# A nanobody on the β-sheet of ribosomal protein bS6

The surface that this nanobody covers on small ribosomal subunit protein bS6 is mostly β-sheet, with a short stretch of loop beside it. Its strands present valine, leucine, isoleucine and aromatic side chains among charged glutamates and arginines.

Target sequence: MIHTRIYESVIILNATLEDVQIDAEVEKIKDFLQKNGAEVRAVEKWGRRRLAYAIKKKNNGFYVLYEFKAPGDVIAKLERQYHLNENIIRFLTIELDKKALKAKEVGHKMPGSEPPQQPAAAPAADAKGGTK

Starting nanobody: DVQLQESGGGLVQAGGSLRLSCAASGSISRFLIMGWWRQAPGKEREFVARIVGSIFTKLADSVKGRFTISIDSAENTLALQMNRLKPEDTAVYYCFAGDEPRYWGQGTQVTVSS

Structure prediction before any mutation:
Amino acid sequence: MIHTRIYESVIILNATLEDVQIDAEVEKIKDFLQKNGAEVRAVEKWGRRRLAYAIKKKNNGFYVLYEFKAPGDVIAKLERQYHLNENIIRFLTIELDKKALKAKEVGHKMPGSEPPQQPAAAPAADAKGGTK
Amino acid sequence: DVQLQESGGGLVQAGGSLRLSCAASGSISRFLIMGWWRQAPGKEREFVARIVGSIFTKLADSVKGRFTISIDSAENTLALQMNRLKPEDTAVYYCFAGDEPRYWGQGTQVTVSS
């Protein structure tokens, strides 16, 4: 039995890449997701934006969003690919599915007291969002 | 160490509005994703909304068209404007900020009476 969940994964690509190179990087990640059993529900190119602060000495980045349904083990594989890709300067993946709170988590110190816990279905694999 | 603090919850009649705020102890502009989750008593925790890069928004289908998420850079706060509230919106609302590690607020109660 494989339990799938809905995820969003945001990446920021090096904005100095040419549009053709950006398209190739976007398709590479989409293909990786599909080959690893993800149902890709959306791929959105959000374009070049000035970053609030420099990341790896870059002041601009190209934002891409992936929305997909996948088994949780795909997230670790995906993020390993992100880490190995020099053109991805930042990323963060979050889970969108509902998740039941456990009784003790409802009592006193809910999510804000114990980050990066997963009271809100933020997968452990998705807690990492920065560059290496 | 970043701390998040929600405010703006309360009791409101159905059809009314509330505005939630989430203040951060550090600059919120460094977070790639911020957002809101909610949990009603006895129910699963539910995604409400998130904002990426202070610009790109997503809302859950159940609140689409009624809620708006935004960032106020001057106040260093994340906001959730909730309009046309329904009793099923009754819940504790939690803000979150996504980097490593992910941060969560303590929650603010919203109660919508019929």
């Amino acid at each position: 039995m494989i339990h799938t969940r809905i995820y969003e994964s945001v990446i920021i690509l090096n904005a100095t890449l040419e549009d053709v190179q950006i398209d190739a990087e976007v398709e590479k990640i989409k293909d990786f997701l599909q080959k690893n059993g993800a149902e890709v529900r959306a791929v959105e190119k959000w374009g070049r934006r000035r970053l609030a602060y420099a990341i790896k000495k870059k002041n601009n980045g190209f934002y891409v969003l992936y929305e997909f349904k996948a088994p949780g083990d795909v997230i670790a594989k995906l993020e390993r690919q992100y880490h190995l890709n020099e053109n991805i300067i930042r990323f963060l993946t979050i889970e969108l599915d509902k998740k039941a709170l456990k009784a003790k988590e409802v009592g006193h110190k809910m999510p804000g007291s114990e980050p990066p816990q997963q009271p809100a279905a933020a997968p452990a694999a998705d807690a990492k969002g920065g560059t290496k | 160490d970043v701390q998040l603090q929600e405010s703006g919850g309360g009791l409101v009649q159905a059809g009314g509005s509330l505005r939630l705020s989430c203040a951060a102890s550090g600059s919120i502009s460094r977070f790639l994703i911020m957002g809101w989750w909610r949990q009603a008593p006895g129910k699963e925790r539910e995604f409400v909304a998130r904002i990426v890069g202070s610009i790109f928004t997503k809302l859950a289908d159940s609140v689409k068209g009624r809620f708006t998420i935004s960032i106020d850079s001057a106040e260093n706060t994340l906001a959730l404007q909730m309009n046309r509230l329904k009793p099923e919106d009754t819940a504790v609302y939690y803000c979150f900020a996504g980097d490593e590690p992910r941060y969560w607020g303590q929650g603010t109660q919203v109660t919508v009476s019929s």

Residues are numbered sequentially along each chain, not by an antibody scheme. All structures and shifts in binding described here are computed, and none has been checked by measurement.

## Step 1: R50→P/F56→L

In the binder's CDR2, R50 forms a salt bridge with target E8, and F56 rests against target W46 and R49. The bottom line on replacing both is much poorer predicted binding. No reliable pose emerges, perhaps because the bridge and the aromatic contact disappear together. The starting nanobody remains the working design.

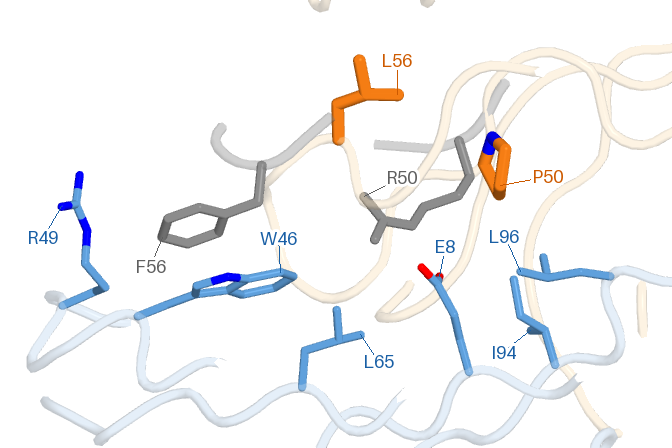
R50→P/F56→L is overlaid on the earlier pose, with old side chains gray, new ones orange and target residues, including E8, W46 and R49, blue. Dashes in these pictures mark polar contacts in a single prediction; some don't hold up in repeat predictions, and the text doesn't count them.

## Step 2: K58→E/R102→W

K58 in CDR2 pairs with target E67 and touches target E8 and L96, while R102 in CDR3 hydrogen-bonds to the backbone of target T93. If tested, this variant is expected to fall far behind the working design. It cannot be placed with confidence. A glutamate facing two target glutamates is plausibly repelled, although the bulky tryptophan may also contribute.

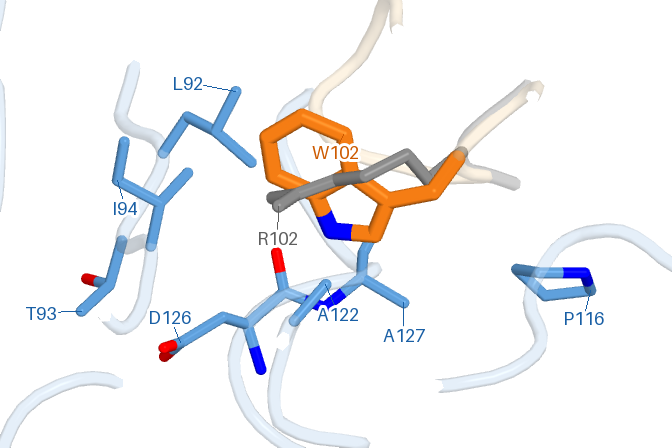
R102→W is overlaid on the earlier pose near target L92, T93 and I94.

## Step 3: R50→F/V52→T

Binder R50 bridges to target E8, and its CDR2 neighbour V52 lies against target V10, W46 and Y63. The computed binding call is a large loss, with no dependable pose. Phenylalanine cannot pair with glutamate, and threonine brings a hydroxyl into a largely nonpolar patch; either could be responsible.

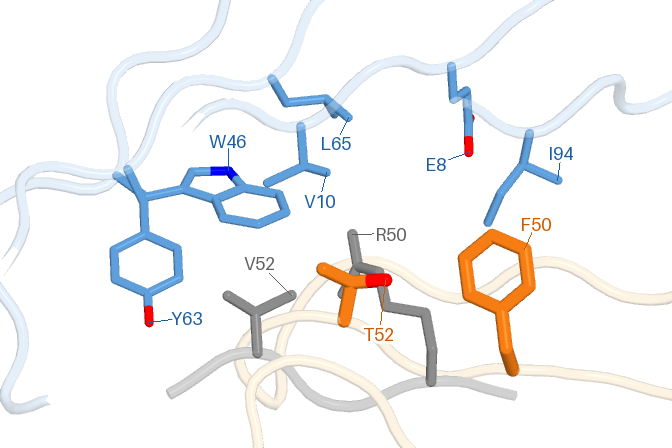
R50→F/V52→T is shown with target E8, V10, W46 and Y63.

## Step 4: L32→I/K58→H

L32 in CDR1 contacts target V10, R90, F91 and L92, while binder K58 supplies the bridge to target E67. The prediction comes down to much poorer binding. The pose is unresolved, but histidine, shorter and mostly neutral, probably serves the acidic site badly. The effect of isoleucine's branching cannot be separated from this.

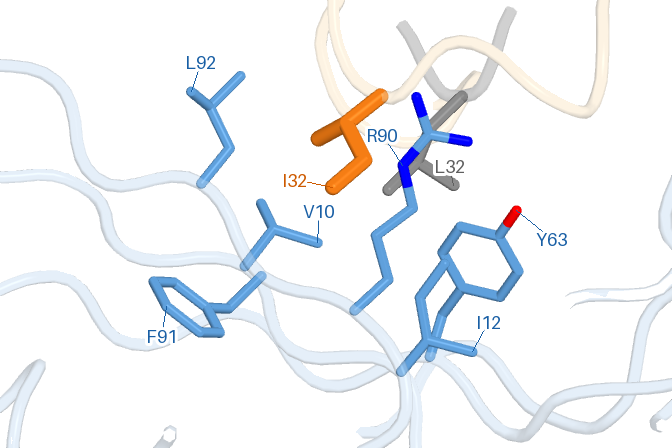
L32→I is shown among target V10, R90, F91 and L92.

## Step 5: L32→G/P101→D

Binder L32 gives up the side chain lying on target V10 and R90 to L92, and P101 in CDR3, which has no stable contact, becomes aspartate. In a test, predicted binding should be about level with the working design, which is retained.

G32 only grazes target R90, and D101 finds no steady partner. The binder shifts, bringing its W37 and F96 onto target I94, which may compensate for the missing leucine.

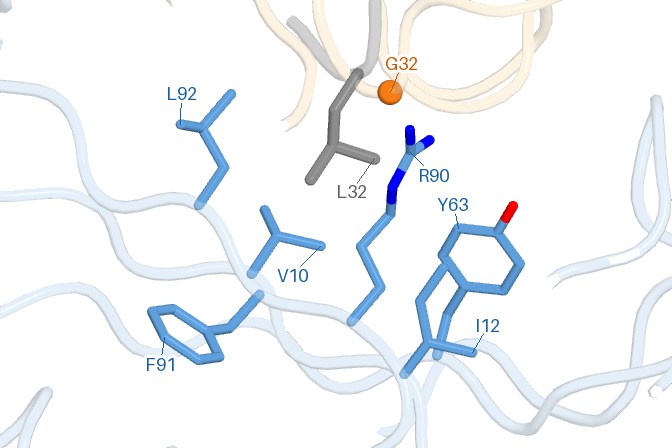
L32→G is shown beside target V10, R90, F91 and L92.

## Step 6: F31→L/R50→N

F31 in CDR1 only brushes target R90, whereas binder R50 pairs with target E8. The predicted call on binding is a heavy loss, and no convincing pose is found. Neutral asparagine cannot keep the salt bridge, a likely cause shared with the earlier replacements of R50.

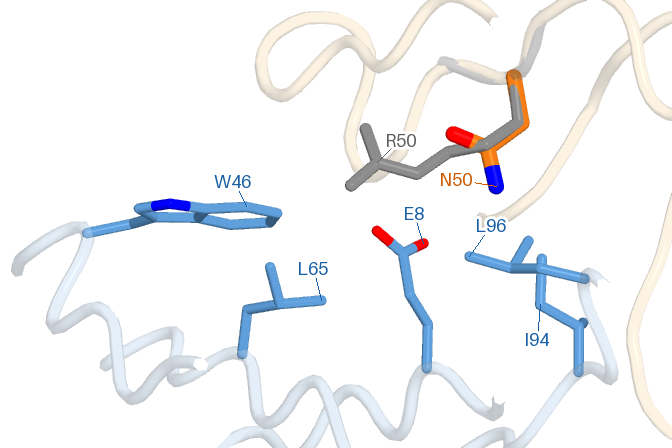
R50→N is overlaid on the earlier pose near target E8, L65 and I94.

## Step 7: I55→K/K58→R

In CDR2, I55 scarcely reaches target R49, and K58 touches target E8 while bridging to target E67. The bottom line is improved predicted binding, and both changes enter the working design.

In a shifted pose, R58 forms salt bridges with both glutamates and still contacts target L96. Its broad guanidinium group is the likelier source of the gain, since K55 sits near the like charge of target R49, but neither change is examined alone.

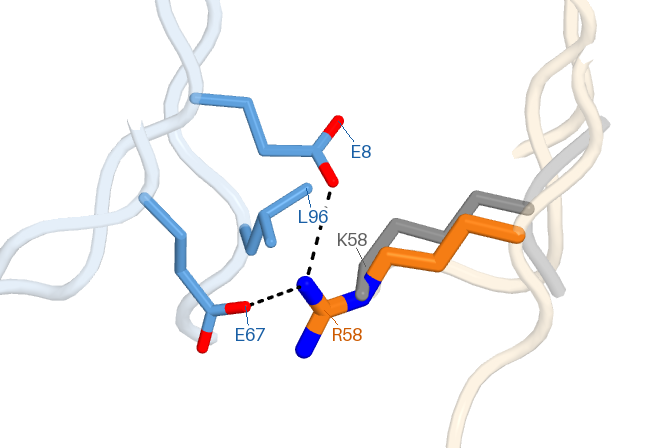
K58→R is shown with target E8, E67 and L96.

## Step 8: R50→M/R102→Y

Binder R50 and R102 now both touch target I94, and R50 retains its bridge to target E8. Put to the test, this pair is expected to trail the working design by far.

M50 keeps the I94 contact but loses the bridge, and Y102 meets target L92 and A103. The binder moves, and its R30 loses a backbone hydrogen bond to target R90. Nonpolar contact seems insufficient at binder position 50, though the tyrosine may share the blame.

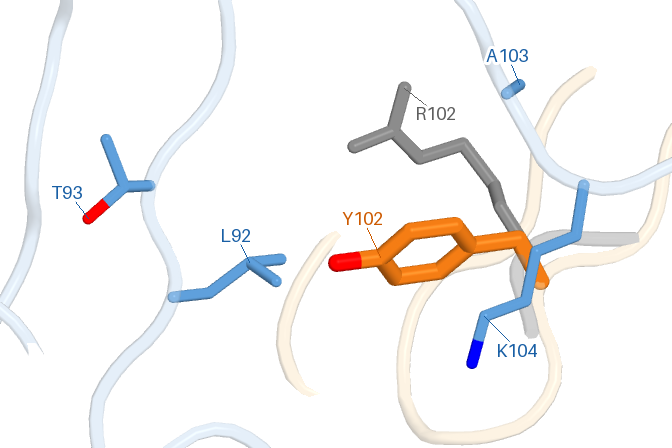
R102→Y is shown near target L92, T93 and A103, with the old binder overlaid on the new pose.

## Step 9: S29→D/G53→D

S29 in CDR1 lightly touches target A52, and G53 in CDR2 has no lasting contact. The modelled binding call is a gain, so both aspartates are carried forward.

D29 settles against target A52, while D53 contacts target Y63 and forms a salt bridge with target R49. As the pose adjusts, binder F96 reaches target L92 and framework contacts with target K99 lapse. Filling an unused site with a complementary charge may explain the gain, although D29 could also help.

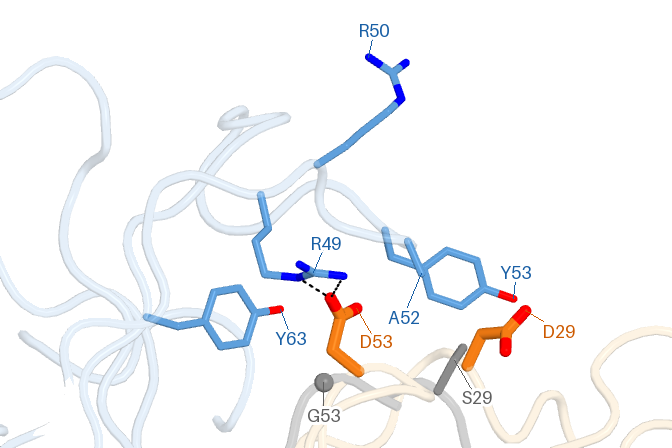
S29→D/G53→D is shown with target R49, A52, Y53 and Y63.

## Step 10: S27→G/F31→V

In CDR1, S27 now touches and hydrogen-bonds to target Y53, while F31 skims target R90. The upshot is much weaker predicted binding.

Neither new residue holds a contact, and the displaced binder loses the bridge from its D53 to target R49. The missing serine hydroxyl may matter, as may any support that F31 gives its own loop.

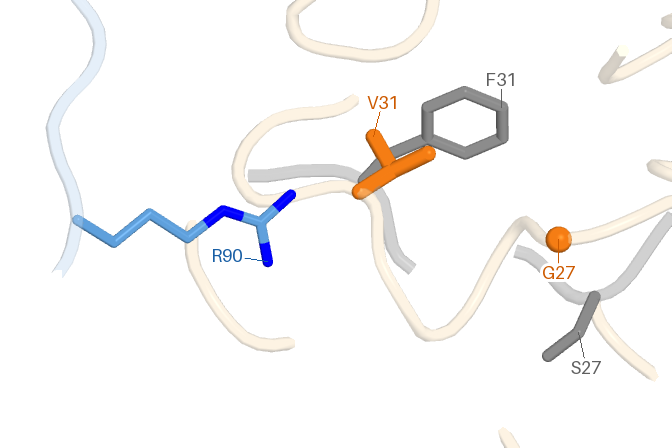
S27→G/F31→V is shown with target R90, the old binder overlaid on the new pose.

## Step 11: S27→W/F56→E

This step replaces binder S27, bonded to target Y53, and binder F56, lying against target W46 and R49. If tested, the variant is predicted to finish far behind the working design.

E56 keeps both neighbours and even forms a salt bridge with R49, but W27 has no steady partner. The pose shifts, breaking contacts with target R90, F91 and Y63. The new charge pair apparently cannot offset these losses and that of the aromatic ring.

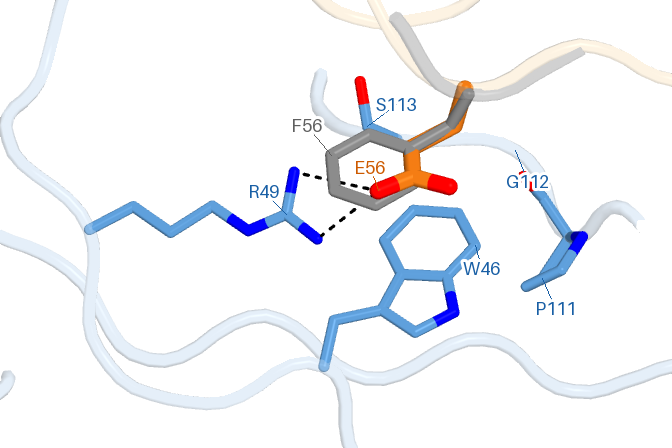
F56→E is shown near target W46 and R49, with the old binder overlaid on the new pose.

## Step 12: F31→W/F96→Y

Binder F31 has only marginal contact with target R90, and F96 in CDR3 rests on target L92. The computed call is a large loss of binding. Both side chains grow, which could cause crowding, but without a trustworthy pose the cause stays open.

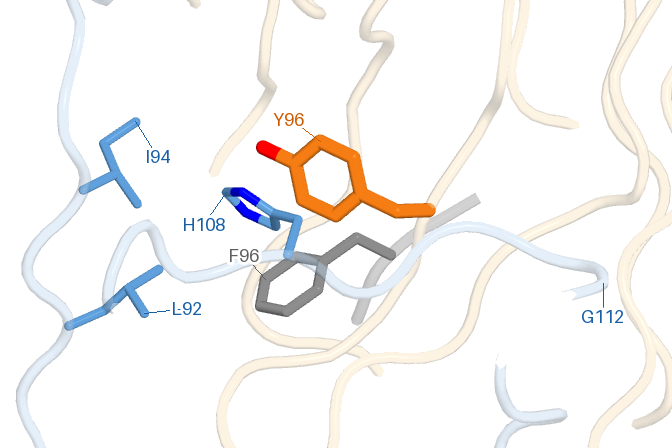
F96→Y is shown beside target L92 and I94.

## Step 13: F31→D/F56→W

Binder F31, at the edge of target R90, becomes acidic, and F56 gains a larger ring where it meets target W46 and R49. The net prediction is much poorer binding, with no settled pose. Every replacement of F31 has accompanied a large loss, suggesting a role in shaping CDR1, though each came with another change.

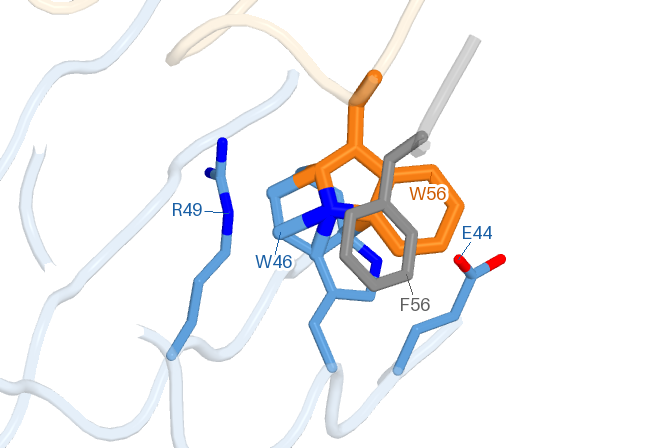
F56→W is shown with target E44, W46 and R49.

## Step 14: G98→Y/R102→H

In CDR3, G98 just reaches target L92, while R102 lies on that leucine and hydrogen-bonds to the backbone of target T93. A test is expected to place this variant far below the working design.

Y98 contacts target R90 and L92 and bonds to the backbone of target F91, but H102 loses the T93 bond. Binder R30 and L32 also lose contacts in the shifted pose. The tyrosine may displace CDR1, and histidine may lack the necessary reach.

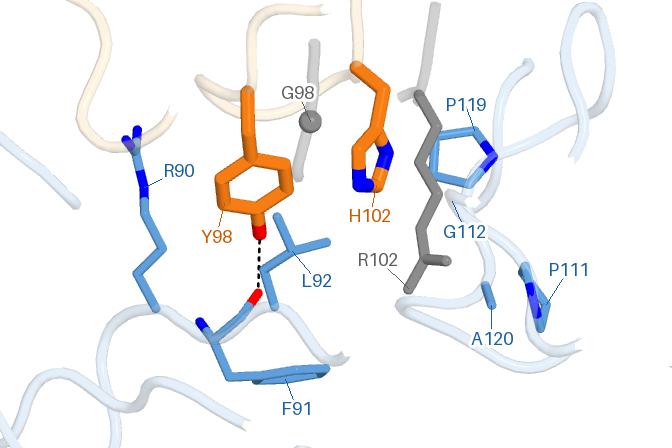
G98→Y/R102→H is shown with target R90, F91, L92 and G112.

## Step 15: P101→V/R102→K

In CDR3, P101 has no regular partner, and R102 contacts target L92 and the backbone of target T93. The predicted binding call is a gain, and both changes are kept.

K102 preserves both interactions, while V101 makes no stable contact. The pose shifts, moving binder F96 from target L92 to I94 and shedding contacts of binder L32 and V52 with target I12 and Y63, respectively. These contacts do not clearly explain the improvement.

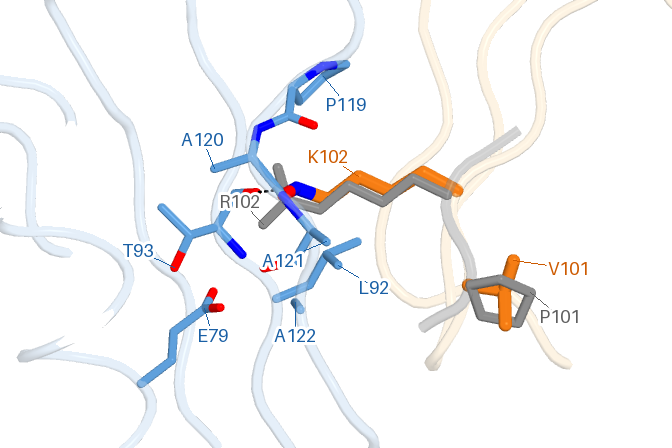
P101→V/R102→K is shown near target L92 and T93.

## The combined changes: S29→D/G53→D/I55→K/K58→R/P101→V/R102→K

The best design carries the changes of steps 7, 9 and 15. Its interface is modelled with confidence, and it is predicted to bind far better than the starting nanobody.

Final sequence: DVQLQESGGGLVQAGGSLRLSCAASGSIDRFLIMGWWRQAPGKEREFVARIVDSKFTRLADSVKGRFTISIDSAENTLALQMNRLKPEDTAVYYCFAGDEVKYWGQGTQVTVSS

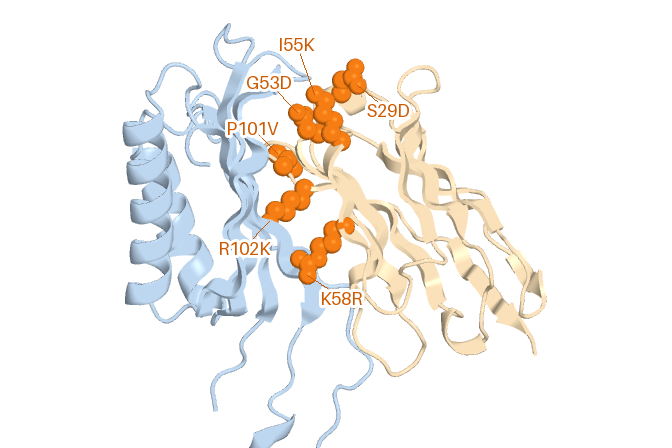
The final complex is shown with the target pale blue, the binder pale orange and the side chains that differ from the start as orange spheres.

## What bS6 wants from a binder

The predictions favour long, positive side chains facing target E8 and E67, with arginine at binder positions 50 and 58. Nonpolar residues cover the neighbouring sheet: binder V52 and F56 lie on target W46, and binder I33, W37, F47 and F96 span target L92, I94 and L96. Binder L32 joins this layer but appears dispensable in at least one setting.

Around this centre, the predictions favour aspartate at binder positions 29 and 53, the latter hydrogen-bonding to target Y63 in the final model, where its salt bridge is no longer seen. Binder position 102 suits lysine or arginine, which can reach the backbone of target T93.

They disfavour removing the binder's positive charge at 50 or 58, placing a ring at 102, and replacing S27, F31 or F56. Because all changes come in pairs, these preferences are inferences. New contacts alone are a poor guide, since several variants gain them while losing established ones and are predicted to bind much worse.